User: The target is the bacterial transcription elongation factor GreA: MKARILKKFEDEIHQLDKELKTELPREILRAREMGDLRENAEYQAAKERQRLVESRISMLQKRVSEISLMNLDKIPHDKVGFGSRVTLKDEQGQTIVYQLVMPEDAAPEQGMISTASPIGRALVNKGEGDEVVVTTPNGKREFGIVKLTTLHDEDGDKA

The starting design is a 63-residue minibinder: SEEYDDELAGMLKRADRLIMQGRLEEARRILEEVKRRGSDEPAIEQFLYMLQIRLRVAIRAQQ

Structure prediction before any mutation:
């Protein structure tokens, strides 16, 4: 049960670590061979990717540690909660996908919203087919939950 | 009430910052107080639970 969820995260960590230890050093070396202006730009791009990969690995390792200590029975099977991915449909029929995360992990431009945010608090404990109302700077917006994937759905045992 | 649960959310956000700063005993006290007060809002209860997990992870990392 937890083993499948942890395996998915550990596999991503392994792929990123492989990129960090093989592909990126090669790209950095290649950038140095190309000369001043190219080396500077390509070197900086490779270093930026390196930092992003290291940050992602760190975040995933933290997630693995948290899930390892978690009692999954406290996470709802069919309701929005921590780690849920929800697909919303607005009044115009447009879809929006969010993942529910802790506040320090929020990245709204990447669809990661806090469970403590106004929209996150409106979504927690809702299920597929439910409607939510969220107040935005432009007024109230209504969404329908058209798809919900919880941590238990990622486990694959319940499928 | 809404103000009651908003106060609890604020306390939990402070505990989260304390955990990030490594001030784990201070965070623990806040989490215990929120648990003692209780909340009917599922988002608050879930936030509390997740912070309890994060606190335990942070304690293990200091060891």
């Amino acid at each position: 049960m937890k083993a499948r969820i942890l395996k998915k995260f550990e596999d991503e960590i392994h792929q990123l670590d492989k990129e960090l230890k093989t592909e990126l050093p090669r790209e950095i070396l290649r950038a140095r061979e190309m000369g001043d202006l190219r080396e500077n730009a390509e070197y900086q791009a490779a270093k930026e990717r390196q930092r992003l990969v290291e940050s992602r690995i760190s975040m995933l390792q933290k997630r693995v540690s948290e899930i390892s200590l978690m009692n999954l029975d406290k996470i709802p099977h069919d309701k929005v909660g921590f780690g849920s991915r929800v697909t919303l449909k607005d009044e115009q029929g447009q879809t929006i996908v969010y993942q529910l995360v802790m506040p320090e992990d929020a990245a709204p431009e990447q669809g990661m919203i806090s469970t403590a945010s106004p929209i996150g608090r409106a979504l927690v404990n809702k299920g597929e087919g439910d409607e939510v109302v969220v107040t935005t700077p432009n007024g109230k917006r209504e969404f329908g939950i058209v798809k919900l994937t919880t941590l238990h759905d990622e486990d694959g045992d319940k499928a | 009430s809404e103000e009651y649960d908003d106060e609890l959310a604020g306390m939990l956000k402070r505990a989260d910052r304390l955990i990030m700063q490594g001030r784990l005993e201070e965070a623990r006290r806040i989490l215990e107080e929120v648990k003692r007060r209780g909340s009917d809002e599922p988002a608050i209860e879930q936030f509390l639970y997740m912070l309890q997990i994060r606190l335990r992870v942070a304690i293990r990392a200091q060891q």

Where do they meet?

Model: The binder's helix 3 lies across target residues E66, L69, M70, F82, M102 and P103, with its first turn beside V124 and N125. Binder helix 1 passes target E104, while binder D6 and loop residue E41 form salt bridges with target R121. All structures and binding outcomes here are predictions, with no measurements behind them.

User: The first round is P42A. Is it an improvement over the starting design?

Model: No, predicted binding is on par, so the starting design stays. In helix 3, alanine rests against target N125 just as proline does. Elsewhere, binder K13 reaches target A116 and binder D16 hydrogen-bonds to the backbone of target E104, while binder R54 stops packing against that glutamate.

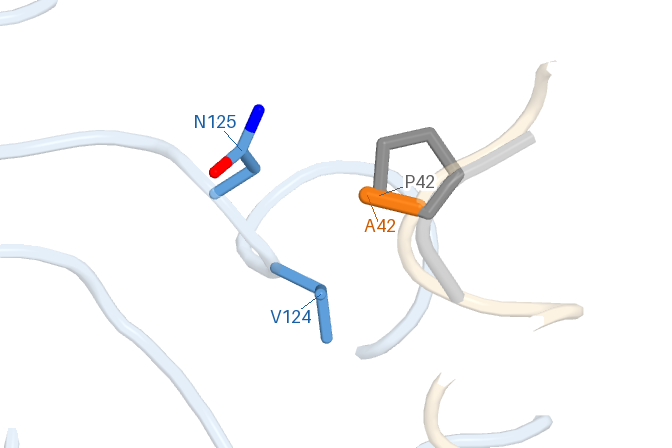
P42A beside target V124 and N125, with the old side chain gray, the new one orange and target residues blue. Here and below, any dashes link polar atoms that lie close in one sampled model; a bond that most other predictions lack is treated as absent in the text.

User: Should D16P be considered a gain-of-binding mutation?

Model: No, it is predicted to be neutral and is set aside. In helix 1, proline replaces a negative charge near target E104 with a packing contact. Any relief from repulsion may be offset by proline's tendency to disrupt helices. Binder R60 also loses touch with target L69.

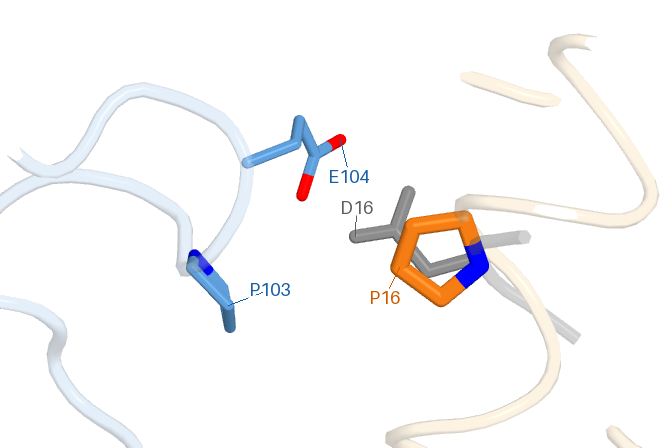
D16P near target P103 and E104.

User: Is P42F an upgrade or a downgrade?

Model: Neither; it is a sideways move in the predictions, so proline stays. Phenylalanine keeps the contact with target N125 and extends to P76 and V124, while binder A43 stops resting on target R121. Covering more surface brings no evident benefit here.

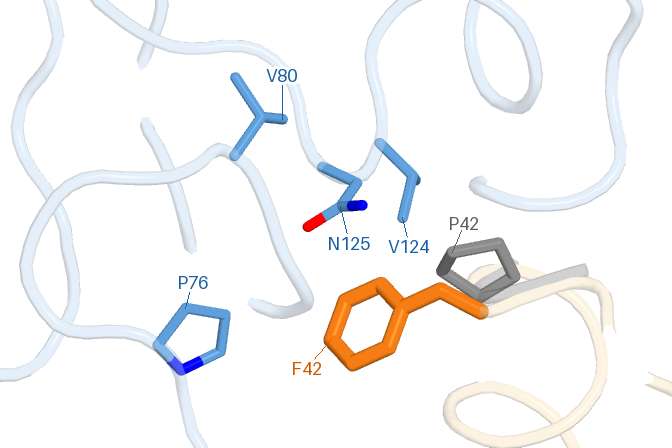
P42F among target P76, V80, V124 and N125.

User: Judge D16S with L51A: does binding drop?

Model: No, computed binding holds steady, and the pair is not kept. Serine removes the like charge near target E104, while alanine in helix 3 gives up most of leucine's contact with target M102. A gain and a loss may cancel, or both may matter little.

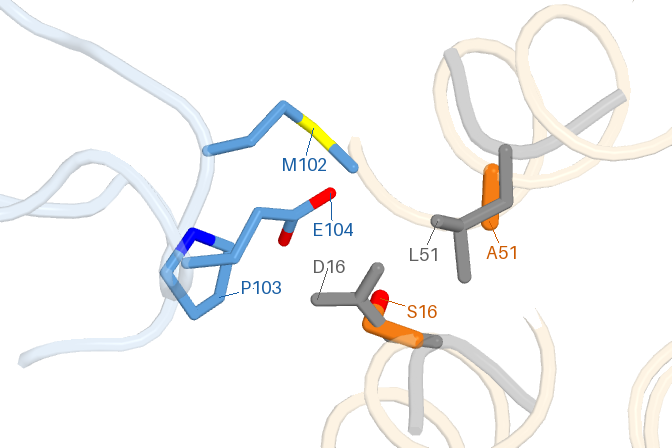
D16S and L51A near target M102, P103 and E104.

User: Does L51F with I53M improve on the best design so far?

Model: No, it is a predicted step backward. In the starting design, which stays, L51 contacts target M102 and I53 contacts target E66 and L69. The variant cannot be placed reliably on the target, so contacts cannot explain the loss or assign it to either mutation.

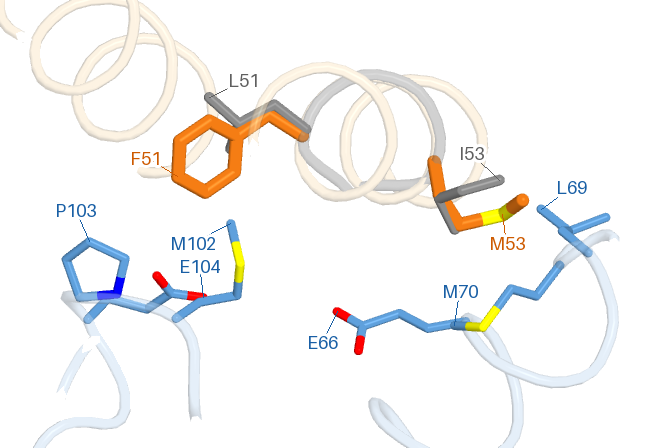
L51F and I53M laid onto the earlier design's pose, with target E66, L69, M70, M102, P103 and E104.

User: Does A9M count as a gain of binding?

Model: Yes, it gains predicted binding and becomes the best design so far. Alanine in helix 1 only grazes target R121, whereas methionine lies against both A116 and R121. Its longer, flexible side chain probably fills space beside the nonpolar stretch of that arginine.

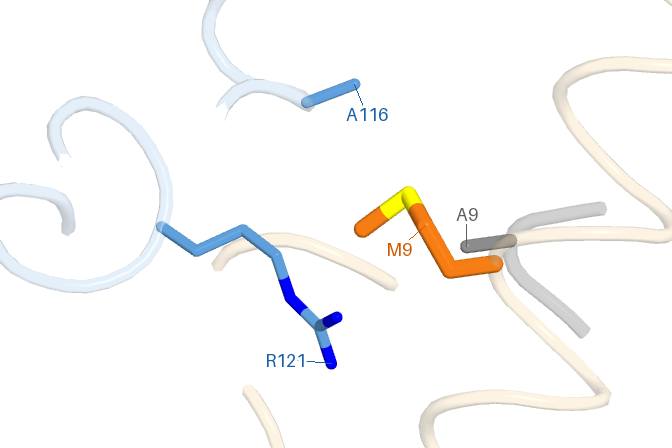
A9M beside target A116 and R121.

User: Is E41I with A43S an upgrade or a downgrade?

Model: A predicted downgrade, so both are discarded. Beforehand, binder E41 pairs with target R121, and binder A43 nestles against target R121 and V124. The variant's placement is uncertain. Removing the charge or making a small packing residue polar could each hurt, but this round cannot separate them.

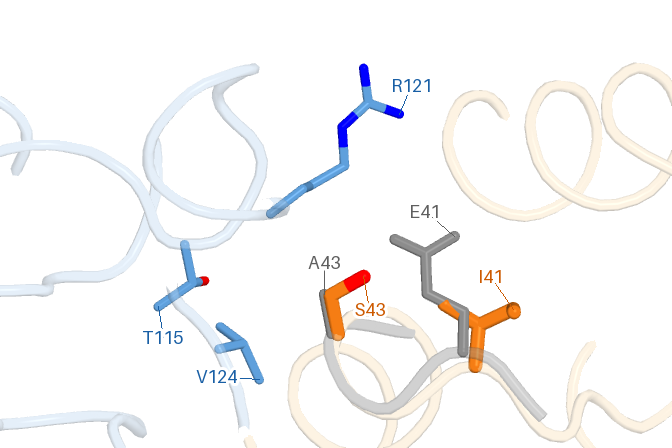
E41I and A43S near target T115, R121 and V124.

User: Does binding drop with K13I?

Model: No, it is expected to hold steady, and lysine stays. Isoleucine in helix 1 turns a glancing contact with target A116 into fuller packing, but that alone seems insufficient to matter.

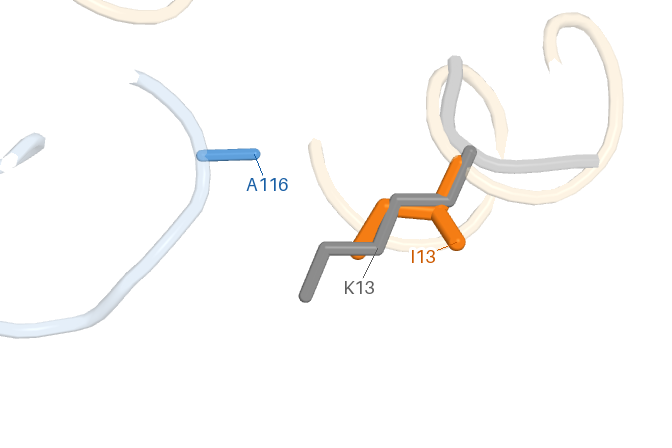
K13I beside target A116.

User: Is R54K an improvement?

Model: Yes, a predicted improvement, and it joins A9M in the best design so far. Arginine in helix 3 packs against target M102 and E104 and forms a salt bridge with the latter, but also sits near the target's positive K62. Lysine keeps the bridge without that close approach, so reduced repulsion may explain the gain. Binder K13 also settles against target A116, while binder F47 and L51 lose their packing with target M102.

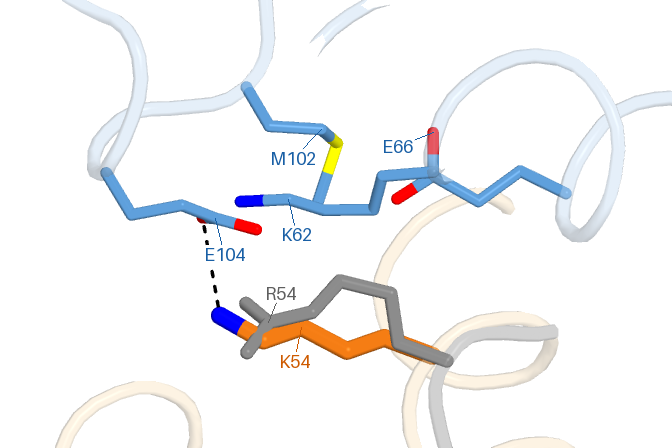
R54K among target K62, E66, M102 and E104.

User: Should R56F be considered a gain-of-binding mutation?

Model: No, its modelled effect is neutral, so it is left out. Arginine in helix 3 hardly reaches target L69. Phenylalanine does lie against that leucine, a chemically reasonable pairing, but the position may be too peripheral to contribute much.

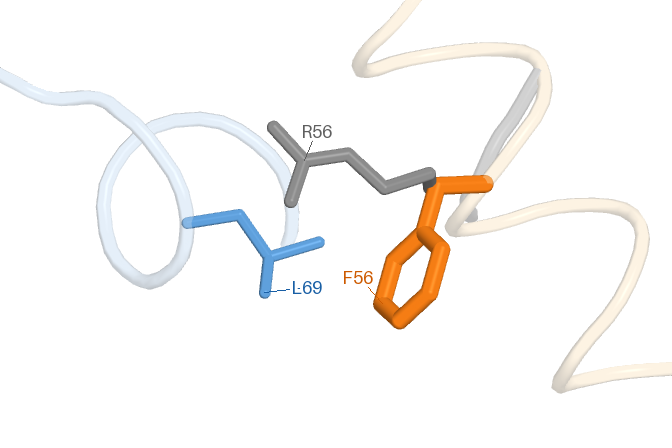
R56F beside target L69.

User: Upgrade or downgrade for I53K?

Model: A large predicted downgrade, so isoleucine stays. It fits against target E66, L69 and M70, whereas lysine merely brushes L69. Despite the nearby glutamate, this patch appears to need hydrophobic packing, which a charged side chain supplies poorly.

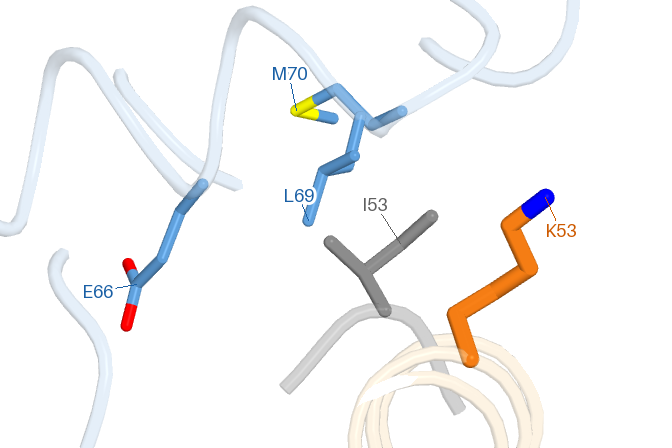
I53K near target E66, L69 and M70.

User: Judge A43E with F47S: does binding drop?

Model: Yes, predicted binding drops sharply, and neither is kept. Binder A43 normally sits against target R121 and V124, and binder F47, also in helix 3, against target P103 and A116. No dependable arrangement emerges for the variant. Glutamate may crowd a tight spot and serine may remove useful nonpolar surface, but both are conjectures.

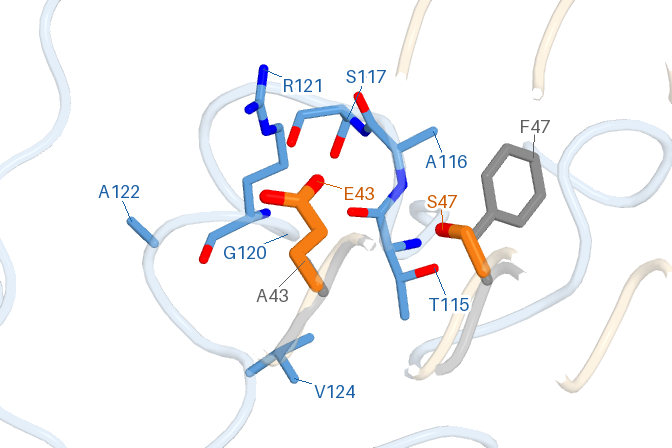
A43E and F47S laid onto the earlier design's pose, with target T115, A116, S117, G120, R121, A122 and V124.

User: Is F47L an improvement over the best design so far?

Model: Yes, it improves computed binding and is carried forward. Leucine keeps phenylalanine's contact with target P103 but not A116. Binder K13 now reaches target P103, and binder D16 trades its unfavorable charge contact with target E104 for packing and a backbone hydrogen bond. Binder K54 loses its salt bridge. The smaller hydrophobic side chain may let helix 1 settle more favorably.

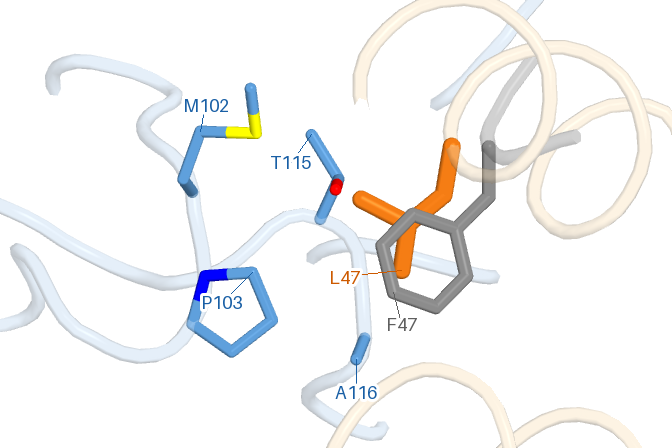
F47L among target M102, P103, T115 and A116.

User: Does E41F gain binding?

Model: No, it loses a great deal of predicted binding and is rejected. Phenylalanine leans on target R121 but cannot replace glutamate's salt bridge. This suggests the loop needs its negative charge, consistent with the earlier round containing E41I.

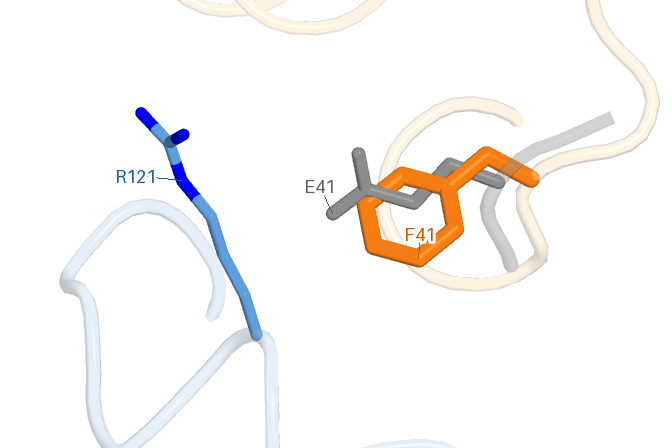
E41F beside target R121.

User: Is R56S an upgrade or a downgrade?

Model: Neither; predicted binding is about the same, and arginine stays. Both side chains only skim target L69. With phenylalanine also neutral, binder position 56 seems indifferent to size and charge.

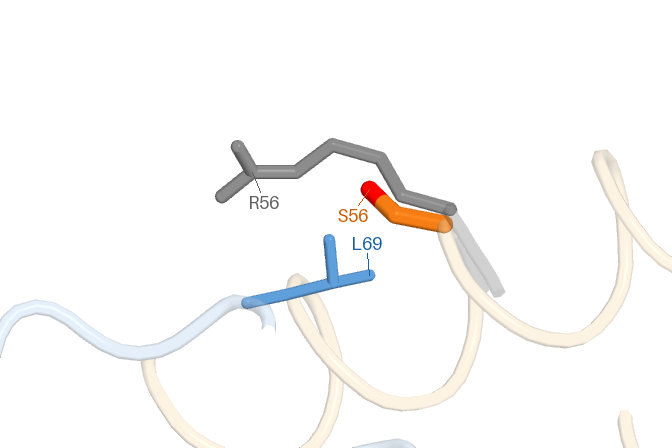
R56S beside target L69.

User: Does binding drop with D16N?

Model: No, modelled binding climbs, making this the best design so far. Aspartate packs against target E104 and bonds to its backbone; asparagine hydrogen-bonds to E104 without bringing a negative charge. Binder K54 regains its salt bridge there, although binder K13, R17 and K54 each lose some packing. Since proline and serine were neutral in an earlier design, the benefit may involve these polar contacts beyond simple charge removal.

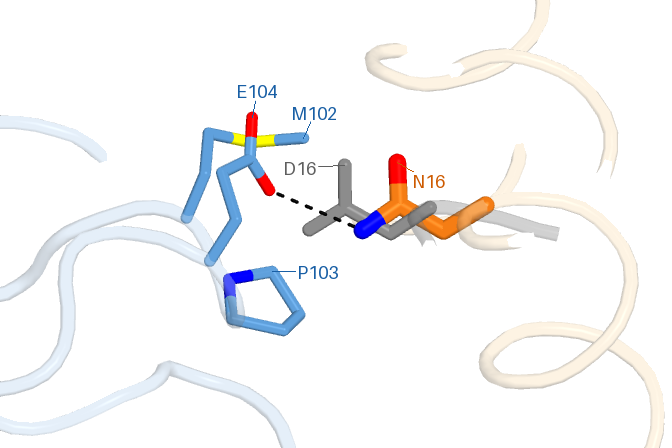
D16N near target M102, P103 and E104.

User: Is P42A an improvement when made in this design?

Model: No, it is now a predicted step backward, so proline stays. Both residues touch target N125, and the contacts do not explain the loss. Proline may help shape the start of helix 3 in a way that matters more here than in the starting design, where replacements were neutral.

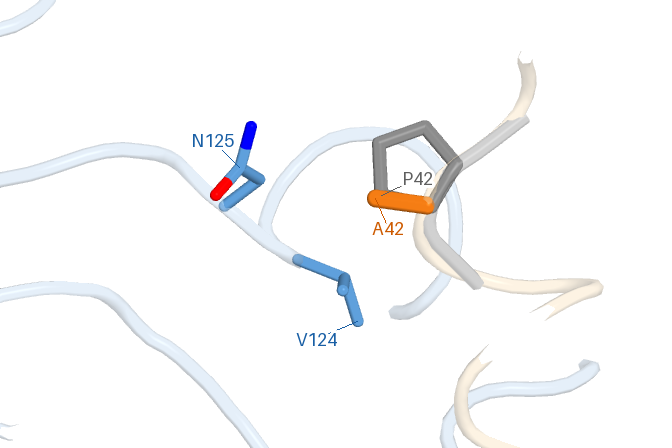
P42A beside target V124 and N125.

User: Should K13L with M20D be considered a gain-of-binding variant?

Model: Yes, it gains predicted binding, and both are kept. Lysine touches target A116, whereas leucine spans the nonpolar pair P103 and A116. Further along helix 1, aspartate replaces methionine's packing against target E104 with a nearby like charge, which looks unfavorable. Leucine's chemistry is easier to rationalize, but neither mutation is tested alone, so the credit belongs to the pair.

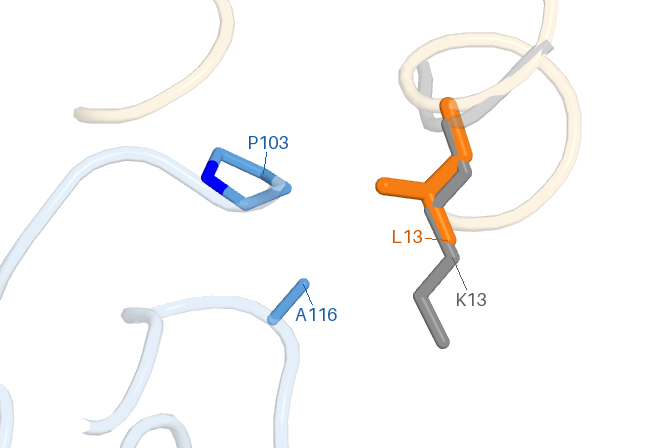
K13L beside target P103 and A116.

User: Which design is best overall?

Model: The one carrying A9M, K13L, D16N, M20D, F47L and R54K. It is predicted to bind far better than the starting design, with a confidently modelled interface.

Its sequence is: SEEYDDELMGMLLRANRLIDQGRLEEARRILEEVKRRGSDEPAIEQLLYMLQIKLRVAIRAQQ

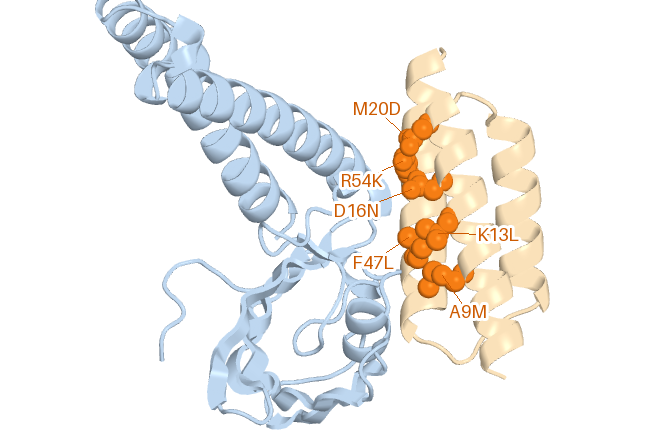
The whole final complex, with the target pale blue, the binder pale orange and side chains that differ from the start as orange spheres.

User: What does this target want from a binder?

Model: The predictions favor a hydrophobic face flanked by polar partners for target R121 and E104. On binder helix 3, that means isoleucine at 53 against target L69 and M70, and leucine rather than phenylalanine at 47 against target P103. Binder Q46, Y49 and M50 also line the interface around target M70 and F82, though no round tests them. On helix 1, methionine at 9 is favored against target A116 and R121; leucine at 13 is supported only together with D20.

For the polar contacts, the predictions favor glutamate at binder position 41, which joins binder D6 in pairing with target R121. Opposite target E104, they favor a neutral hydrogen-bonding asparagine at 16 and a lysine at 54 that stays clear of target K62.

They argue against lysine at binder position 53, a hydrophobic replacement at 41, and alanine for P42 in the refined design. Polar replacements at 43 and 47 and the L51F and I53M pair also fare poorly, though only combinations are tested. Extra packing from phenylalanine at 42 or 56 brings no predicted gain.